Edits to a minibinder against a bacterial GIY-YIG domain-containing protein

Target sequence: MSDWFCYLLRCADDTLYCGITNDLEKRLVAHNAGEGAKYTRGRTPVMLLYRENCVDKSAALKREIQIKRLPRAQKWLLCGISPQAVG

Starting binder, 93 residues: QHIIEKIIKFLASAAKSPRRRPKEIEKALKILKKHLKDEEAKKLIKQVQVAMKFYIKYAPHLDSEHIKINFRVLEYLLRRLKRAVKKYLKKQQ

Co-folded model of the target and the binder:
């Protein structure tokens, strides 16, 4: 197990953002400070919905690509949340 | 100003368990927004409101680690709000 995670955020505009990090707490605070990613800067607050630990950074990057390709409904199901419950 | 200070003290305490008193937190934020003319503080109040709504809606679906990390985000936002309110109150002196 490495320190690397692939994660999904709920953005303020109800969109989902996928990223990777080796420090989830620090990364989430950075996003909310406007220092995370260009996409999230106009979409704060962002809140963590999903994380998975990856064996290394390369695995996290590959997983990020896989998750980004998922339809919105499948991203919500990955979070353990029914698309109907999102409302 | 006395009501504003009471609200900030309440929010700092309530943020430790935001799911216990969600309607009281929402009401406190609305009162705070009504009393403050500072645009930075108003933007931060909106961010806390959105974060609280998200937390209440999705917390039953999140594990303890997700809840912990999201609490750090809420704590960060509340610290910024507290700082902005203190700054605003100094300007009114």
């Amino acid at each position: 197990m490495s320190d690397w995670f692939c994660y999904l955020l709920r953005c303020a505009d109800d969109t989902l953002y996928c990223g990777i990090t080796n420090d989830l707490e620090k990364r989430l605070v950075a996003h909310n400070a406007g220092e995370g990613a260009k996409y999230t800067r106009g979409r704060t607050p962002v809140m963590l919905l999903y994380r998975e630990n990856c064996v290394d950074k390369s695995a996290a990057l590959k997983r990020e690509i896989q998750i980004k390709r998922l339809p919105r409904a499948q991203k919500w199901l990955l979070c353990g949340i029914s698309p109907q419950a999102v409302g | 100003q006395h009501i504003i200070e009471k609200i900030i003290k309440f929010l700092a305490s309530a943020a430790k368990s935001p799911r216990r008193r969600p309607k009281e937190i929402e009401k406190a934020l609305k009162i705070l927004k009504k009393h403050l003319k500072d645009e930075e503080a108003k933007k931060l109040i909106k961010q806390v409101q959105v974060a609280m709504k998200f937390y209440i809606k999705y917390a039953p679906h999140l594990d303890s680690e997700h809840i912990k990390i999201n609490f750090r985000v809420l704590e960060y936002l509340l610290r910024r709000l507290k700082r902005a309110v203190k700054k605003y109150l100094k300007k009114q002196q």

All structures and outcomes here were computed rather than measured, and real binding may differ.

The first mutant changed tyrosine 76 to isoleucine. Tyr76, in the binder's helix 4, lay against the target's Val29, Asn32 and Ala33. Following this edit, the complex was predicted to be less stable. Ile76 reached only Val29, and small contact shifts elsewhere went both ways. The shorter, branched side chain probably could not cover the stretch of target helix that the ring had spanned. The starting design remained the baseline.

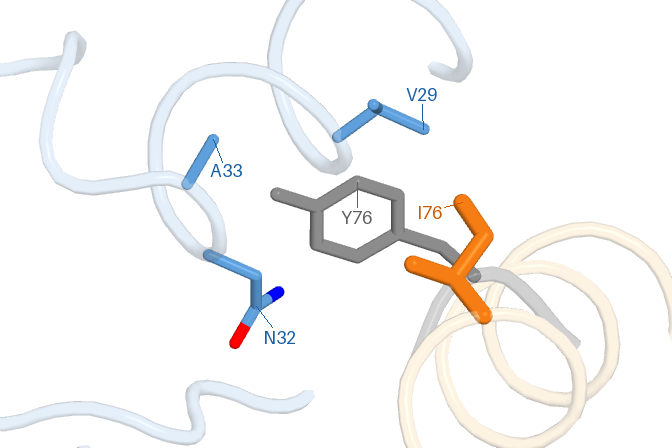
Tyrosine 76 to isoleucine beside the target's Val29, Asn32 and Ala33, with the old side chain gray, the new one orange and target residues blue. Dashes in these pictures mark polar contacts in a single prediction; the text follows the consensus of the predictions, so the two can differ.

The next edit was asparagine 70 to proline. Asn70, in helix 4, touched the target's Met47 and Leu48 and hydrogen-bonded to the Leu48 backbone. Predicted binding went down sharply, and the edit was dropped. The model could not place this mutant on the target with any confidence, so no new contacts could be read. Proline cannot make that side-chain hydrogen bond and tends to break helices, and either effect could have been responsible.

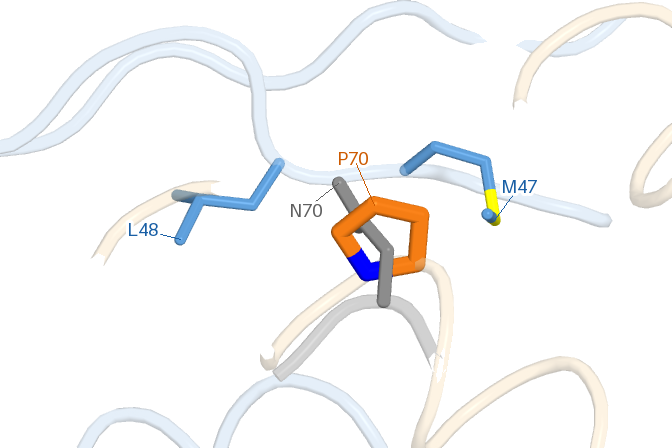
Asparagine 70 to proline, overlaid on the earlier design's pose, with the target's Met47 and Leu48.

In helix 3, valine 50 to methionine replaced a residue that rested on the target's Pro45. This mutant was predicted to bind about as tightly as the baseline and was not kept. Met50 touched Ala12 as well as Pro45, and the binder's Ala51 gained contact with Met47, but the binder's Tyr58 lost its hydrogen bond to Arg10. The gains and the loss may have offset each other.

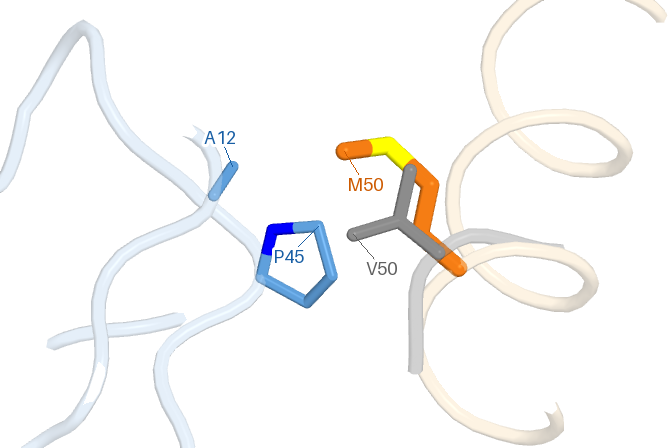
Valine 50 to methionine, with the target's Ala12 and Pro45.

Isoleucine 7 to alanine was made in helix 1, where Ile7 had no lasting contact with the target. When evaluated, the edit helped predicted binding, and this mutant became the baseline. Ala7 did not engage the target either, so the contacts did not explain the gain. Alanine favors helices, and an effect on the binder's own fold was possible but unproven.

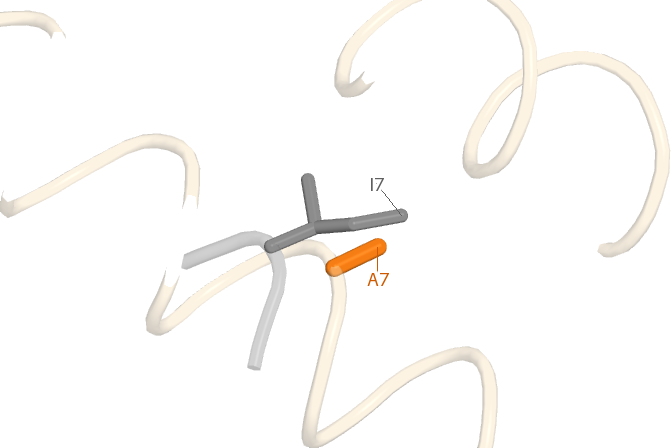
Isoleucine 7 to alanine, with no target residue near enough to be drawn.

The following mutant changed glutamate 65 to glycine. Glu65, in helix 4, leaned against the target's Arg51. With this edit, the modelled binder held the target less firmly, and the baseline stayed. Gly65 only grazed Arg51. The binder's His66 picked up Leu49, while its Ile69 lost Glu25. The likely costs were the missing side chain against Arg51 and the flexibility that glycine brings to a helix.

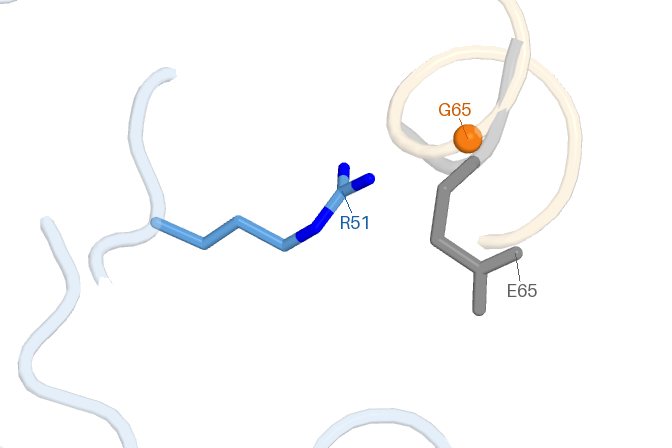
Glutamate 65 to glycine, with the target's Arg51.

Alanine 51 to tyrosine put a large ring on helix 3, where Ala51 had touched the target's Pro45. The edit was predicted to be neutral for binding and was set aside. Tyr51 contacted both Pro45 and Met47, but on helix 4 the binder's Val73 lost Met47 and Tyr76 lost Asn32. The added bulk seemed to redistribute contact more than increase it.

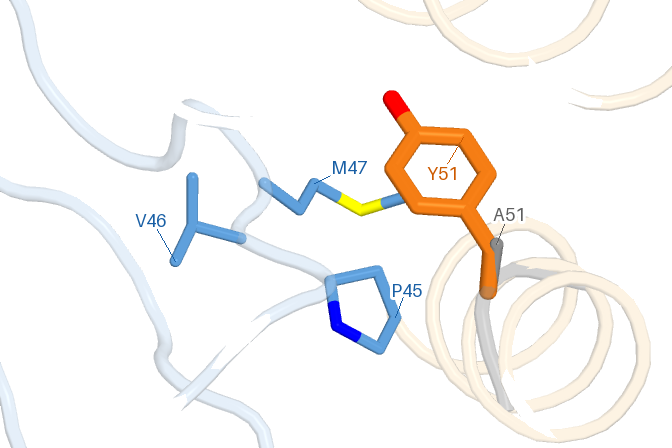
Alanine 51 to tyrosine, with the target's Pro45, Val46 and Met47.

Next came leucine 62 to lysine, in the loop between helices 3 and 4. Leu62 sat against the target's Leu49. Following the edit, the computed complex was more stable, and this mutant, which also carried Ala7, became the baseline. Lys62 hydrogen-bonded to the backbone of Leu49. Nearby, the binder's Phe54 gained contact with Leu48 and Leu49 and its Ala51 with Met47, while Tyr58 gave up contact with Arg10 and Leu49 and His66 with Tyr50. Lysine's long, amine-tipped side chain could probably satisfy a backbone carbonyl on the target's strand, which leucine could not. The resettling of its neighbors may also have contributed.

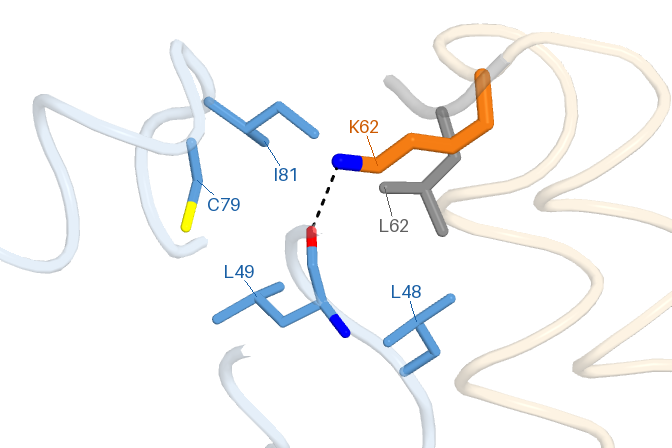
Leucine 62 to lysine, with the target's Leu48, Leu49, Cys79 and Ile81.

Lysine 68 to glycine altered a helix 4 residue that formed a salt bridge with the target's Glu25. Predicted binding stayed put, and so did the baseline. Gly68 hardly reached Glu25. However, the binder's Glu65 left the like-charged Glu25 and formed a salt bridge with Arg51, and the binder's Lys57 hydrogen-bonded to the backbone of Ala85. These changes may have made up for the lost charge pair.

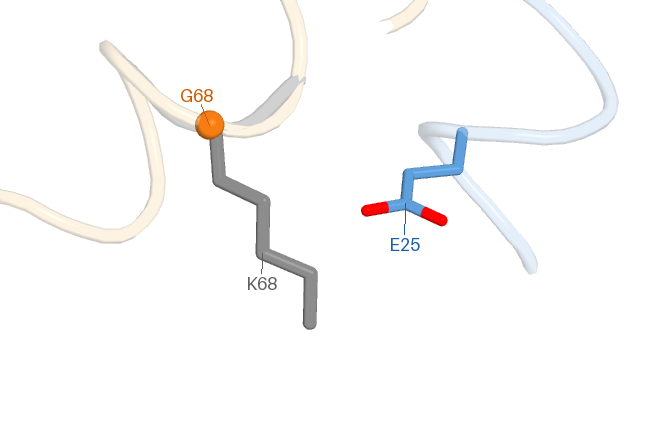
Lysine 68 to glycine, with the target's Glu25.

Another mutant changed valine 50 to isoleucine, at the helix 3 contact with the target's Pro45. It was expected to bind about as tightly as the baseline and was not carried forward. Ile50 touched Pro45 just as valine had. Together with the methionine result, this suggested that the site accepted several hydrophobic side chains without rewarding extra size.

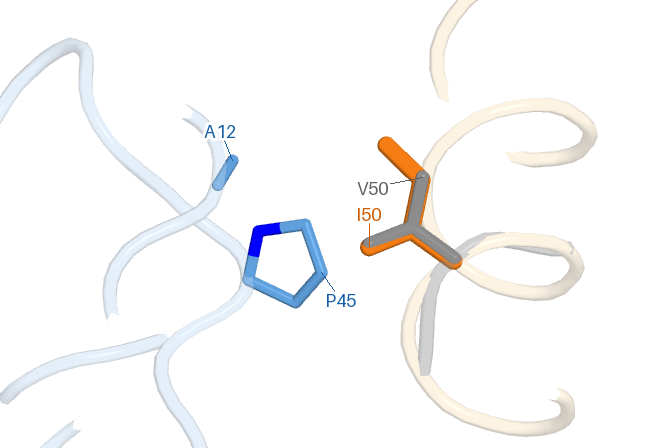
Valine 50 to isoleucine, with the target's Ala12 and Pro45.

Arginine 80 to lysine was made farther along helix 4, where Arg80 only brushed the target's Asn32. On evaluation, the edit neither helped nor hurt predicted binding, and it was not kept. Lys80 made no persistent contact with the target. The charge was conserved, and so marginal a contact had probably contributed little.

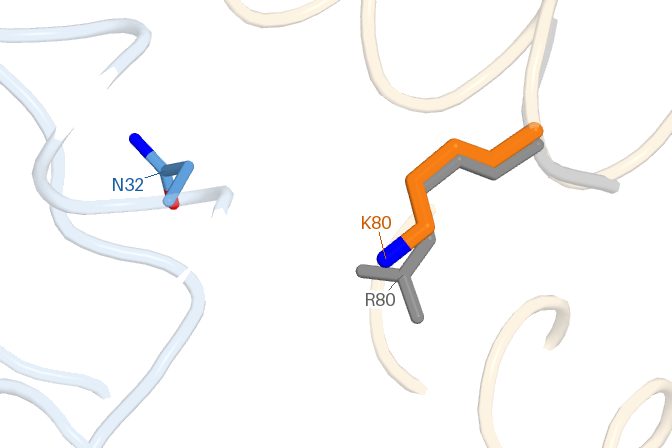
Arginine 80 to lysine, with the target's Asn32.

Tyrosine 76 to glutamate replaced the binder's ring over the target's Val29, Asn32 and Ala33 with an acid. With this edit, the binder was predicted to hold the target less firmly, so Tyr76 stayed. Glu76 settled on none of those residues. The binder's Arg80 gained a hydrogen bond to the Asn32 backbone, while Lys68 lost its salt bridge to Glu25 and Glu65 no longer lay near that acid. As with isoleucine, the likely problem was the loss of a broad ring over a largely nonpolar patch, which a charged group was poorly suited to cover.

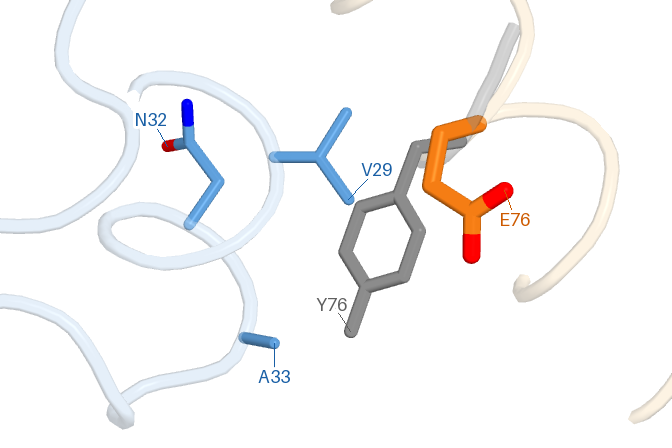
Tyrosine 76 to glutamate, with the target's Val29, Asn32 and Ala33.

Lysine 68 to leucine put a hydrophobic residue in place of the binder's salt bridge to the target's Glu25. The edit was computed to be neutral for binding, and the baseline was unchanged. Leu68 stayed off the target, and the binder's Ile69 lost contact with Glu25. As in the Gly68 mutant, the binder's Glu65 traded its closeness to Glu25 for a salt bridge with Arg51. The Lys68 bridge thus appeared dispensable, perhaps because this alternative pairing was available.

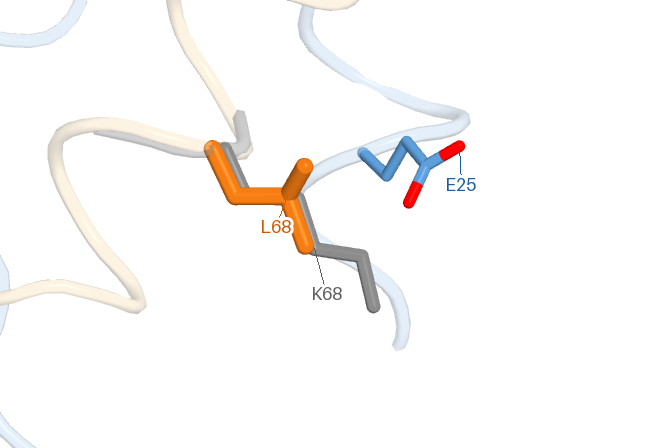
Lysine 68 to leucine, with the target's Glu25.

The next edit was phenylalanine 54 to leucine. Phe54, in helix 3, contacted the target's Arg10, Met47, Leu48 and Leu49. Following the edit, the modelled complex was about equally stable, and Phe54 was retained. Leu54 kept only Arg10 and Met47, and the binder's Ala51 lost Met47, but its Tyr58 regained Leu49. A smaller hydrophobic residue apparently sufficed, possibly because the neighboring tyrosine covered part of the vacated surface.

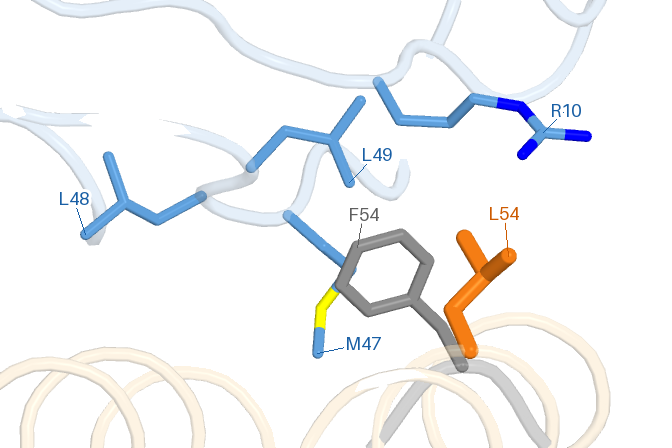
Phenylalanine 54 to leucine, with the target's Arg10, Met47, Leu48 and Leu49.

Lysine 53 to glutamate reversed a charge on helix 3, at a residue with no consistent target contact. Predicted binding held level, and the edit was left out. Glu53 made no consistent contact either, so charge at this position probably mattered little to the target.

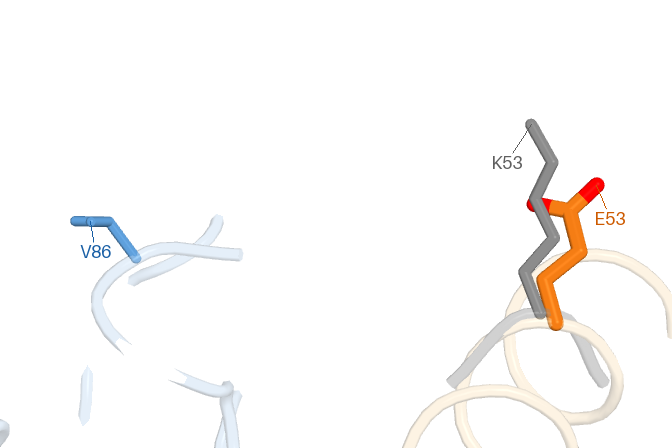
Lysine 53 to glutamate, with the target's Val86.

In helix 4, arginine 72 to lysine changed a residue that lay against the target's Glu25 and formed a salt bridge with it. This mutant was predicted to bind about as tightly as the baseline, which was retained. Lys72 still touched Glu25 but made no salt bridge. The charge pair therefore seemed to add little, as is common for solvent-exposed pairs.

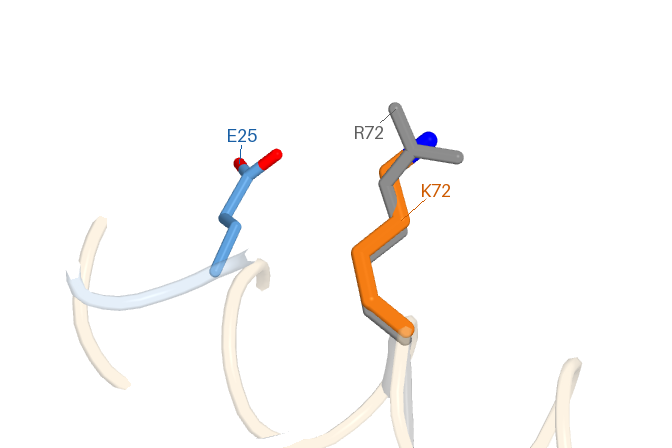
Arginine 72 to lysine, with the target's Glu25.

Glutamate 65 to glutamine removed the charge from a binder residue that touched the target's Arg51 and sat near the like-charged Glu25. When evaluated, the edit neither helped nor hurt predicted binding, and it was not adopted. Gln65 kept the Arg51 contact without the repulsion from Glu25. Set beside the glycine result, this suggested that a helix-compatible side chain reaching Arg51 mattered more than its charge.

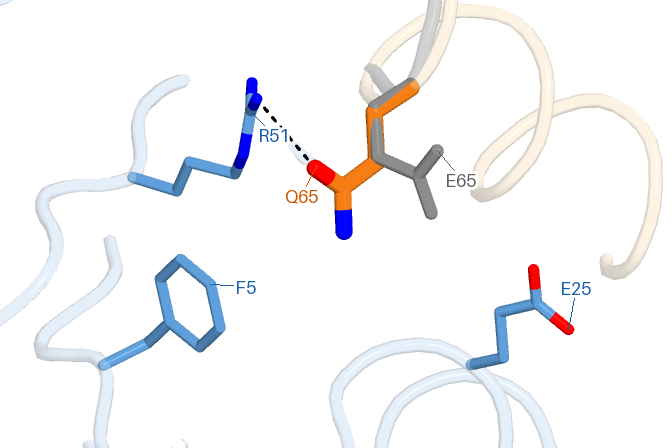
Glutamate 65 to glutamine, with the target's Phe5, Glu25 and Arg51.

Arginine 72 to leucine placed an uncharged side chain where the binder had touched and paired with the target's Glu25. With this edit, the binder was expected to hold the target just as firmly, and the baseline stood. Leu72 lay against Glu25 without a salt bridge, and the binder's Ile69 lost its contact with that residue. As with lysine, simple contact with Glu25 appeared to be enough.

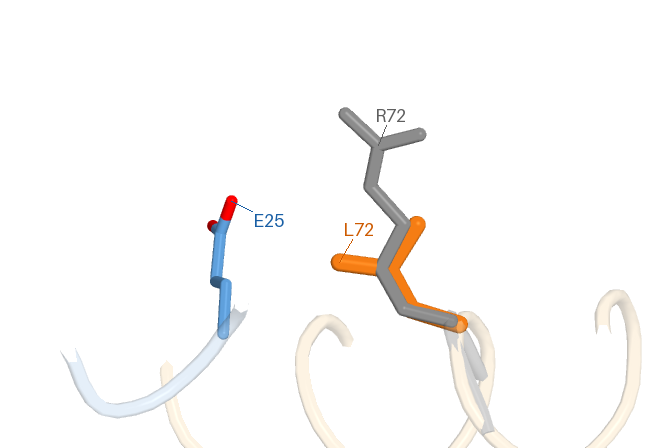
Arginine 72 to leucine, with the target's Glu25.

The best design overall carried two edits, isoleucine 7 to alanine and leucine 62 to lysine. Its interface was modelled with confidence, and it was predicted to bind far better than the starting design.

Final binder: QHIIEKAIKFLASAAKSPRRRPKEIEKALKILKKHLKDEEAKKLIKQVQVAMKFYIKYAPHKDSEHIKINFRVLEYLLRRLKRAVKKYLKKQQ

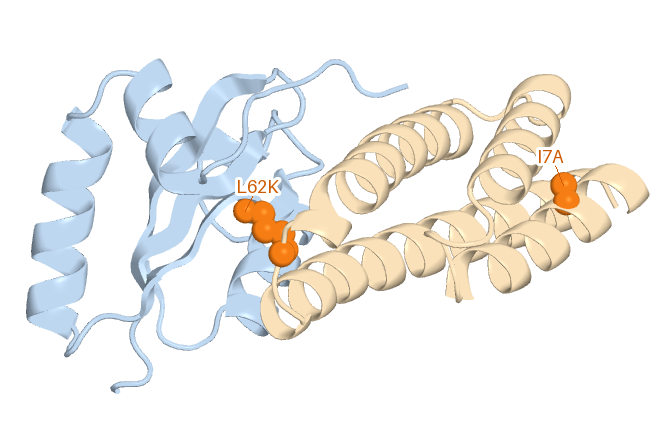
The whole final complex, with the target pale blue, the binder pale orange and the side chains that differ from the start as orange spheres.

Taken together, the predictions favored a binder that covered both the target's strand around Met47, Leu48 and Leu49 and its helix from Leu24 to Ala33. Along the strand, they favored side chains that hydrogen-bond to the target's backbone, with binder Lys62 reaching Leu49 and binder Asn70 reaching Leu48. Hydrophobic residues surrounded these bonds, with valine, isoleucine or methionine serving at binder position 50 over Pro45, and phenylalanine or leucine at 54 over Met47. Over the target's helix, the broad ring of binder Tyr76 was preferred to both replacements tried. The binder's Gln47, Tyr58, Asp63, His66, Ile69 and Val73 also contacted the target in the final model, but were never edited.

The predictions favored a full side chain at binder position 65 against the target's Arg51, either glutamate or glutamine. Away from the interface they preferred alanine to isoleucine at 7, for reasons the contacts did not show. The salt bridges from 68 and 72 to the target's Glu25 could each be given up singly, and added bulk at 50 or 51 brought no predicted gain. The edits to avoid, by these predictions, were isoleucine or glutamate at 76, glycine at 65 and, above all, proline at 70.